Interviewer: What surface does the binder cover on this target, an outer membrane beta-barrel domain protein from Yoonia?

Designer: A stretch of beta strands and an adjoining loop, rich in leucine, with some polar and charged residues. All structures and binding outcomes here are model predictions, and experiments might show something different.

Interviewer: The target sequence is: MKTLAAIVTALTLANPLHALDGYGALSGDYALPHEGSSDFLITVLGGVVTTGAPFAFGAEAELGLALGANGDFNTRRLRGVARYDFGTVTAFGAAGVDQFVYDNATDTGVSLGLGGELDLQGSMALRGEFIRSFIRDGDTENTTTTRLGLVYRF

The starting minibinder, with two helices, is: DLIVKIFPKFFEQNEDPMAKMIELLLEFFAADGDDKGGDKDDDKKKLRKEIKKLASEFVAEFRKVMEEELEKAESE

The predicted pose of the binder on its target:
Amino acid sequence: MKTLAAIVTALTLANPLHALDGYGALSGDYALPHEGSSDFLITVLGGVVTTGAPFAFGAEAELGLALGANGDFNTRRLRGVARYDFGTVTAFGAAGVDQFVYDNATDTGVSLGLGGELDLQGSMALRGEFIRSFIRDGDTENTTTTRLGLVYRF
Amino acid sequence: DLIVKIFPKFFEQNEDPMAKMIELLLEFFAADGDDKGGDKDDDKKKLRKEIKKLASEFVAEFRKVMEEELEKAESE
Repeated sequence: MKTLAAIVTALTLANPLHALDGYGALSGDYALPHEGSSDFLITVLGGVVTTGAPFAFGAEAELGLALGANGDFNTRRLRGVARYDFGTVTAFGAAGVDQFVYDNATDTGVSLGLGGELDLQGSMALRGEFIRSFIRDGDTENTTTTRLGLVYRF
Repeated sequence: DLIVKIFPKFFEQNEDPMAKMIELLLEFFAADGDDKGGDKDDDKKKLRKEIKKLASEFVAEFRKVMEEELEKAESE
């Protein structure tokens, strides 16, 4: 609740300044840990970026839910984003902090992501992304996530 | 070419289920952040089931749209 409220409050405050553009997305993620079995997640995210071209900078917050048979966990990310607009395609990189929340443990780490968005009709775009998460707790279990999502730009 | 045809068609056909998925995810995380009682665990379990069912329906619909577009491409 508090984390979601903080995200909504930040987006609300950013909008009155008119210097930021907002967006949301729904994606499917394929997470491949270094050891163990892969998992599929569905994620929702929201973000804001500065107006302007070709460079834009911003932040994203996301919530993900694992749907595989190997565990009941969820993910949370808060990332900074840098974007470069090539026209029909926008490339982006992101870095931030990750939480992997399990029944008995919360694993915290950092992540780096690279991806692109392909403009579709209207305010929609198709996002592809690769995310590498570096987890500090226990044995190091780096996780690579391949993501395909649909972005709605406000 | 196929990406430009498949994804907009899939989105147009599934706009309402996508909104439902977002709603279910937000409900799941609202339940997760509030309380740890037994009632909240049952609600999260039920929501997880609904989310998984809807995700399976998305995969089936995407496969259907993809097969239709591939058949059109082969006919031409």

Do I to F at position 22 and R to Q at position 48 make it a weaker binder?

Designer: Yes, weaker in the prediction. Helix 1 gains an aromatic ring and helix 2 loses a positive charge, but neither design is placed reliably enough for contacts to explain the result.

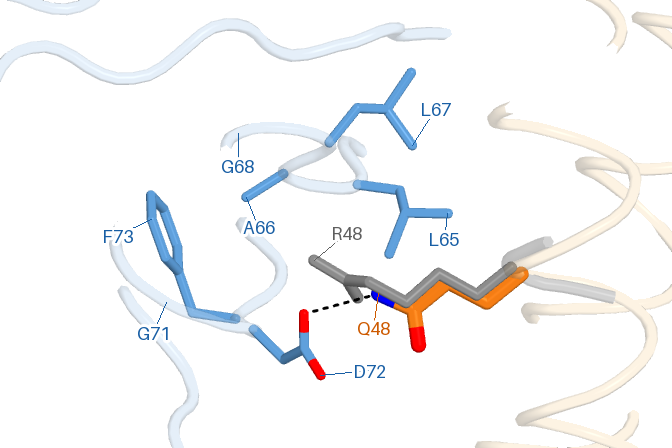
R to Q at position 48 near target A66, L67 and D72, with the old side chain gray, the new one orange and target residues blue. Dashes in these pictures mark polar contacts in a single prediction; a bond that most other predictions lack is treated as absent in the text.

Interviewer: How do R to L at position 48 and I to L at position 51 look for binding?

Designer: Poor; predicted binding deteriorates. Both sit in helix 2, one removing a charge and the other moving a hydrophobic branch. With the docking still uncertain, neither can be singled out.

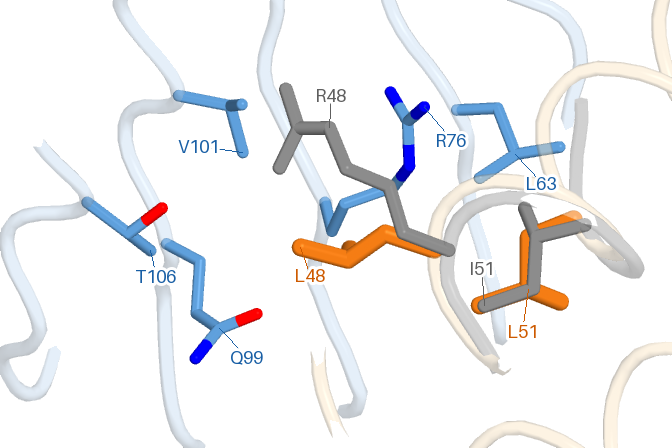
R to L at position 48 and I to L at position 51 near target L63, R76 and V101, with the old binder overlaid on the new pose.

Interviewer: Is binding impaired by R to K at position 48 with E to A at position 71?

Designer: No, it's predicted to stay about the same, so the start remains the current lead. Helix 2 keeps a positive charge at 48 and sheds a negative one at 71, still without a dependable placement.

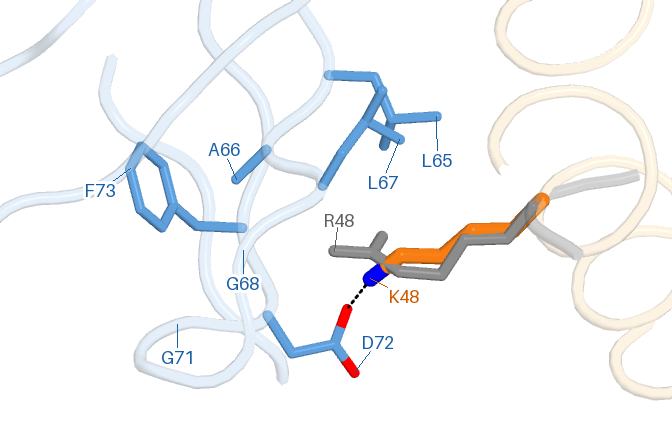
R to K at position 48 near target A66, L67 and D72.

Interviewer: Would you expect I to V at position 3 with R to L at position 48 to help engagement?

Designer: No, I'd expect them to hinder it. The first trims a helix 1 side chain, and there are no trustworthy contacts to consult. Every variant lacking the charge at 48 has fared worse, suggesting it matters, though none isolates it.

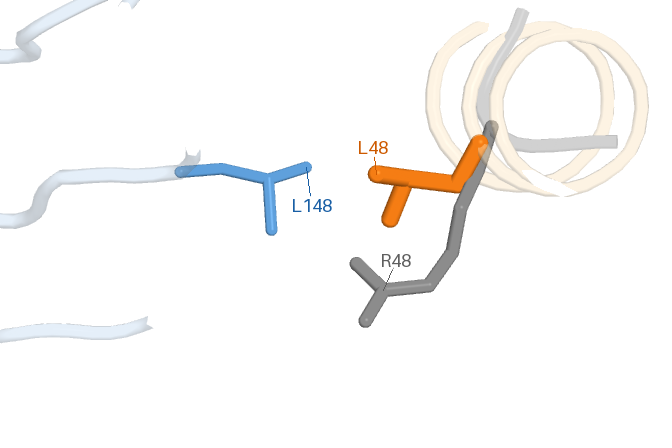
R to L at position 48 with target L148, the old binder overlaid on the new pose.

Interviewer: Does D to N at position 34 weaken the binder?

Designer: Not weaker, just about equivalent in the model. Neutralizing this loop residue leaves the docking unresolved, and the swap isn't kept.

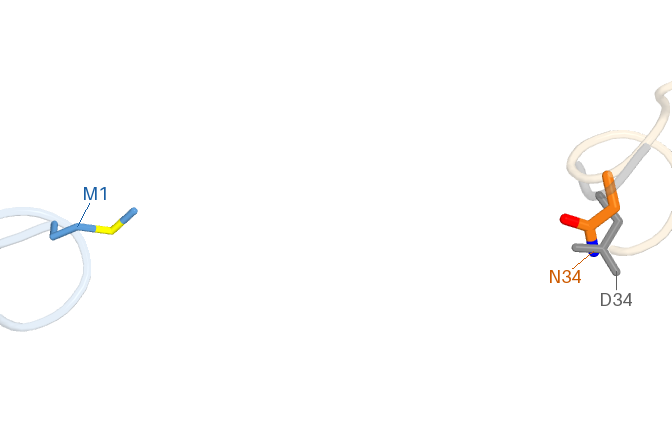
D to N at position 34 with target M1.

Interviewer: How does F to Y at position 11 look?

Designer: Promising: predicted binding improves, making this the current lead. The binder now has a credible placement, with Y11 on helix 1 resting against target M124. Tyrosine adds only a hydroxyl, and that contact doesn't explain why it helps.

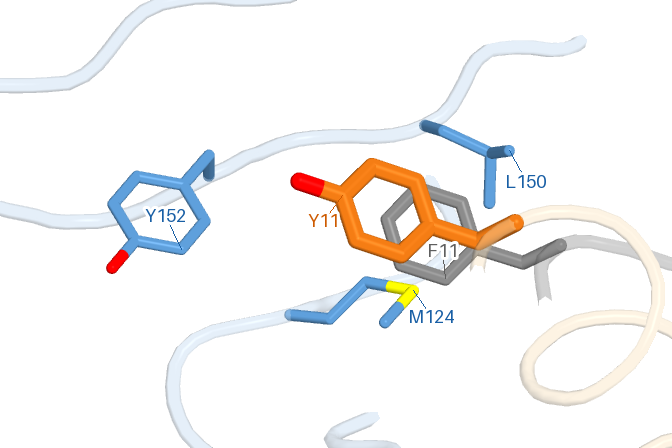
F to Y at position 11 near target M124, L150 and Y152.

Interviewer: Is binding impaired by P to T at position 8 with F to Y at position 28?

Designer: Not at all; it's predicted to be greatly enhanced, and both carry forward. In helix 1, position 8 keeps target Q121 but leaves L120, while 28 keeps target L65 but leaves N74. Binder V4 gains target L118 and L120, and binder F7 also gains L120. Removing proline may let the helix settle better, though the two swaps aren't separated.

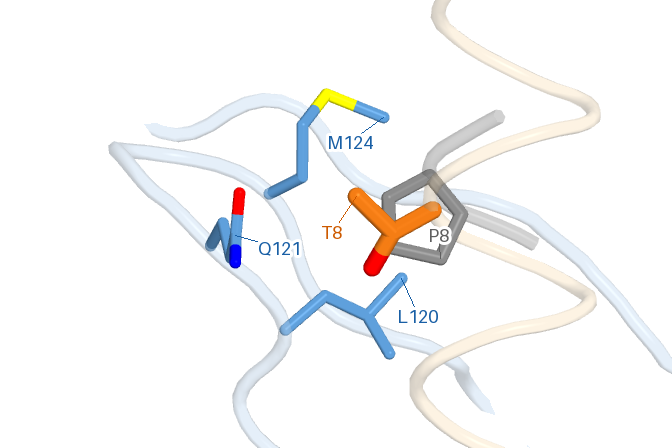
P to T at position 8 near target L120, Q121 and M124.

Interviewer: Should F to I at position 7, A to L at position 30 and D to E at position 32 help engagement?

Designer: No, they're predicted to hinder it severely. Binder F7 spans target L120, L126, L148 and L150; isoleucine reaches only L126. Position 32 trades a salt bridge with target R76 for a hydrogen bond to N74, while 30 has no lasting contact either way. Binder F10 and R48 lose packing too. Both the broad ring and the salt bridge plausibly matter.

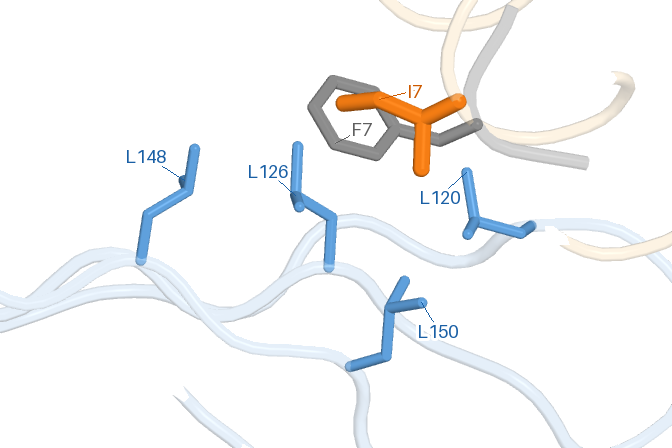
F to I at position 7 near target L120, L126, L148 and L150.

Interviewer: Might T to W at position 8, F to I at position 10 and L to M at position 26 make a weaker binder?

Designer: Yes, far weaker, as modelled. Binder W8 adds a hydrogen bond to target Q121 and packing against M124, but position 10 loses target L150. Position 26 grazes target V44 instead of L63, and binder I22 gains target L26. Losing the ring at 10 may outweigh these additions, but the contacts don't settle it.

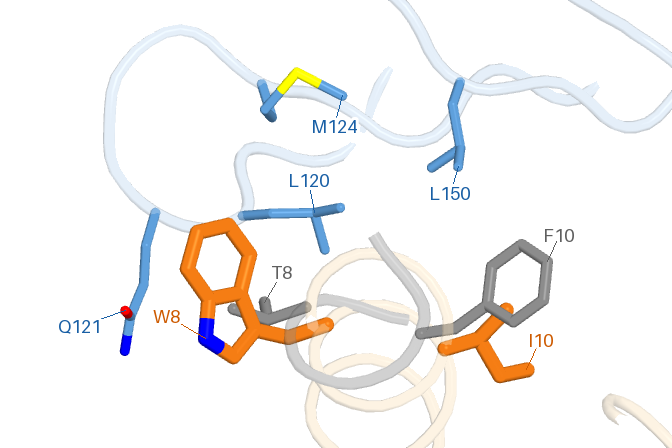
T to W at position 8 and F to I at position 10 near target Q121, M124 and L150.

Interviewer: How do F to I at position 7 and Y to V at position 11 look?

Designer: Poor; computed binding deteriorates. Binder V11 keeps target M124 and adds L150, but position 7 again retains only target L126. Binder V4 and F10 also lose their leucine partners. Isoleucine seems too small to bridge this patch.

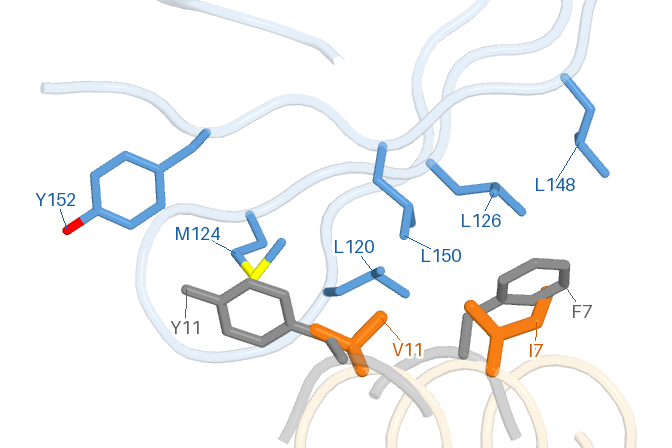
F to I at position 7 and Y to V at position 11 near target M124, L126 and L150.

Interviewer: Is binding impaired by Y to A at position 11, E to N at position 12 and D to N at position 34?

Designer: No, it's enhanced in the prediction, and this becomes the current lead. Alanine still meets target M124, so a ring at 11 appears dispensable. Position 12 goes from brushing target Q121 to hydrogen bonding with it, a possible source of the gain. Position 34 forms no persistent contact before or after.

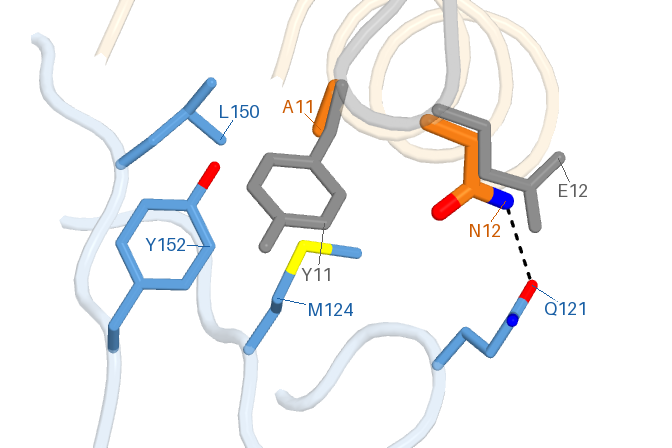
Y to A at position 11 and E to N at position 12 near target Q121 and M124.

Interviewer: Would you expect help from M to E at position 21, D to H at position 32 and F to M at position 58?

Designer: No, predicted engagement suffers badly, and the binder loses its reliable placement. In the current lead, M21 lies against target L26 and I42, binder D32 pairs with target R76, and binder F58 skims target L26. Putting a charge on a greasy patch and removing a salt bridge could each be costly.

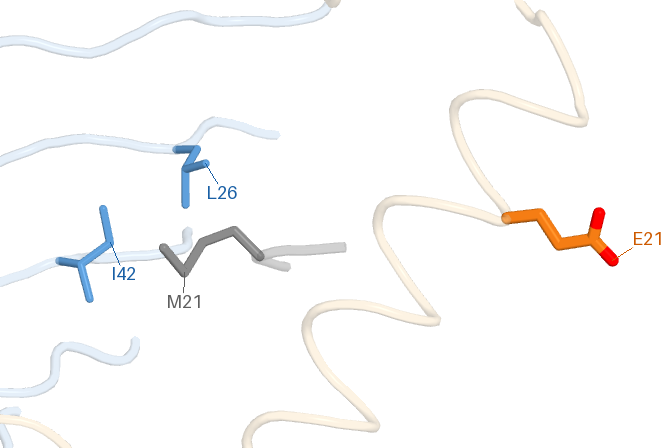
M to E at position 21 near target L26 and I42, with the variant overlaid on the earlier pose.

Interviewer: Do L to N at position 25, R to K at position 48 and A to G at position 55 weaken the binder?

Designer: Yes, predicted binding is much weaker. Binder L25 covers target I42, V44 and L65; asparagine keeps V44 and hydrogen bonds to the I42 backbone, but loses L65. Binder K48 retains the salt bridge to target D72 with fewer surrounding contacts, and position 55 loses a faint touch on target L67. A polar group probably suits that hydrophobic patch poorly, and glycine may loosen helix 2.

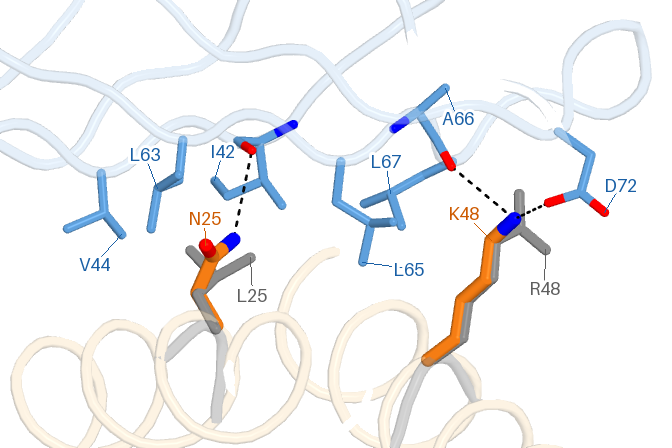
R to K at position 48 and L to N at position 25 near target I42, V44, L65 and D72.

Interviewer: How do F to M at position 7 and F to L at position 29 look?

Designer: Very poor; modelled binding falls sharply and the docking becomes uncertain. Beforehand, binder F7 covers target L120, L126 and L148, and binder F29 lies over target L63, G64, N74 and R76. Glycine leaves room that a flat ring may fill especially well. Hydrophobicity alone seems insufficient at one or both positions.

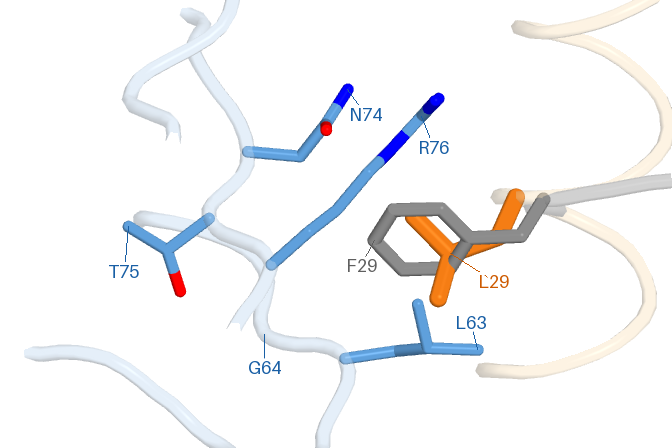
F to L at position 29 near target L63, G64, N74 and R76.

Interviewer: Is binding impaired by D to S at position 1 with R to K at position 48?

Designer: No, predicted binding is enhanced, and both swaps enter the current lead. Position 1 has no stable target contact in either form. Lysine keeps arginine's salt bridge to target D72 and hydrogen bond to the A66 backbone, while giving up its packing and its bond to the target's G68 backbone. These contacts don't explain the gain.

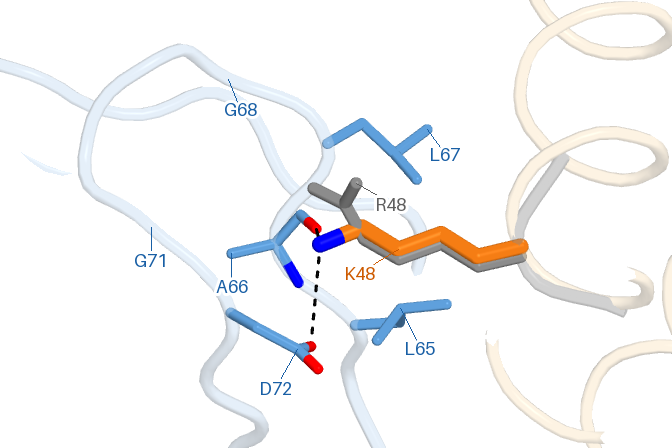
R to K at position 48 near target A66, G68 and D72.

Interviewer: Would F to L at position 62 with M to A at position 66 help engagement?

Designer: No, they're expected to hinder it greatly. Neither original helix 2 residue holds onto the target. The binder shifts, with its L62 meeting target L126, L148, G149 and L150, and its A66 grazing that patch. Other contacts appear, but binder V4 loses target L118 and L120, and binder F7 loses L120 too. The larger residues may support the binder's own fold.

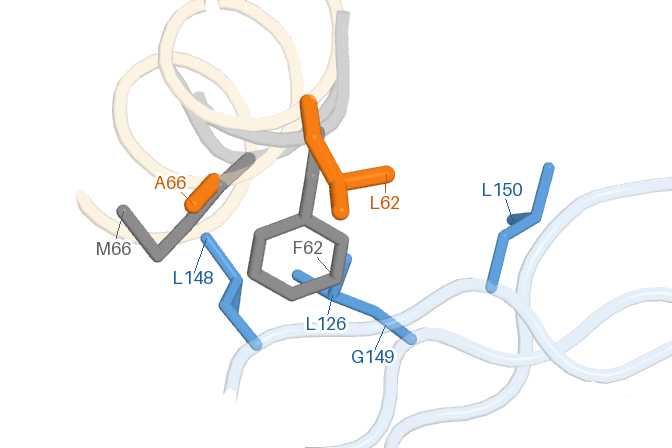
F to L at position 62 and M to A at position 66 near target L126, L148 and L150, with the old binder overlaid on the new pose.

Interviewer: Which design comes out best overall?

Designer: The current lead, predicted to bind far better than the start. It carries S1, T8, A11, N12, Y28, N34 and K48: SLIVKIFTKFANQNEDPMAKMIELLLEYFAADGNDKGGDKDDDKKKLKKEIKKLASEFVAEFRKVMEEELEKAESE

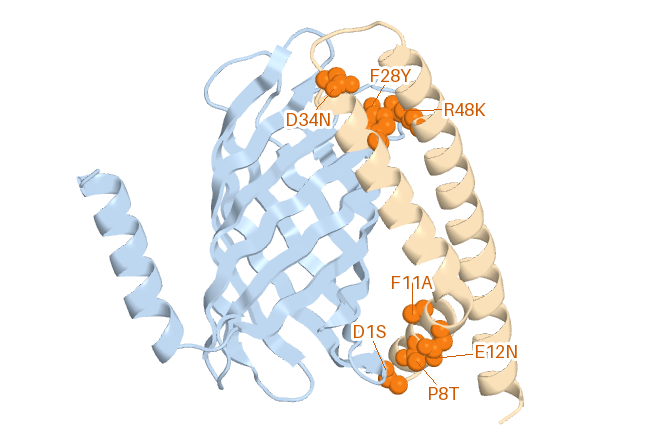
The whole final complex, with the target pale blue, the binder pale orange and side chains that differ from the start as orange spheres.

Interviewer: So what does this target want from a binder?

Designer: The predictions favor a hydrophobic face on helix 1. That means phenylalanine at 7 and 10 against the target's leucines and at 29 over target G64, supported by nonpolar side chains at 4, 18, 21, 22 and 25. Binder Y28 and I51 cover target L65, while modest side chains at 8, 11 and 12 suit the area around target Q121 and M124. They also favor aspartate at 32 for target R76 and a positive charge at 48 for target D72.

They argue against proline at 8, shrinking those phenylalanines, polar residues at 21 or 25, and trimming 62 and 66. These warnings come from combined swaps, so each is an inference.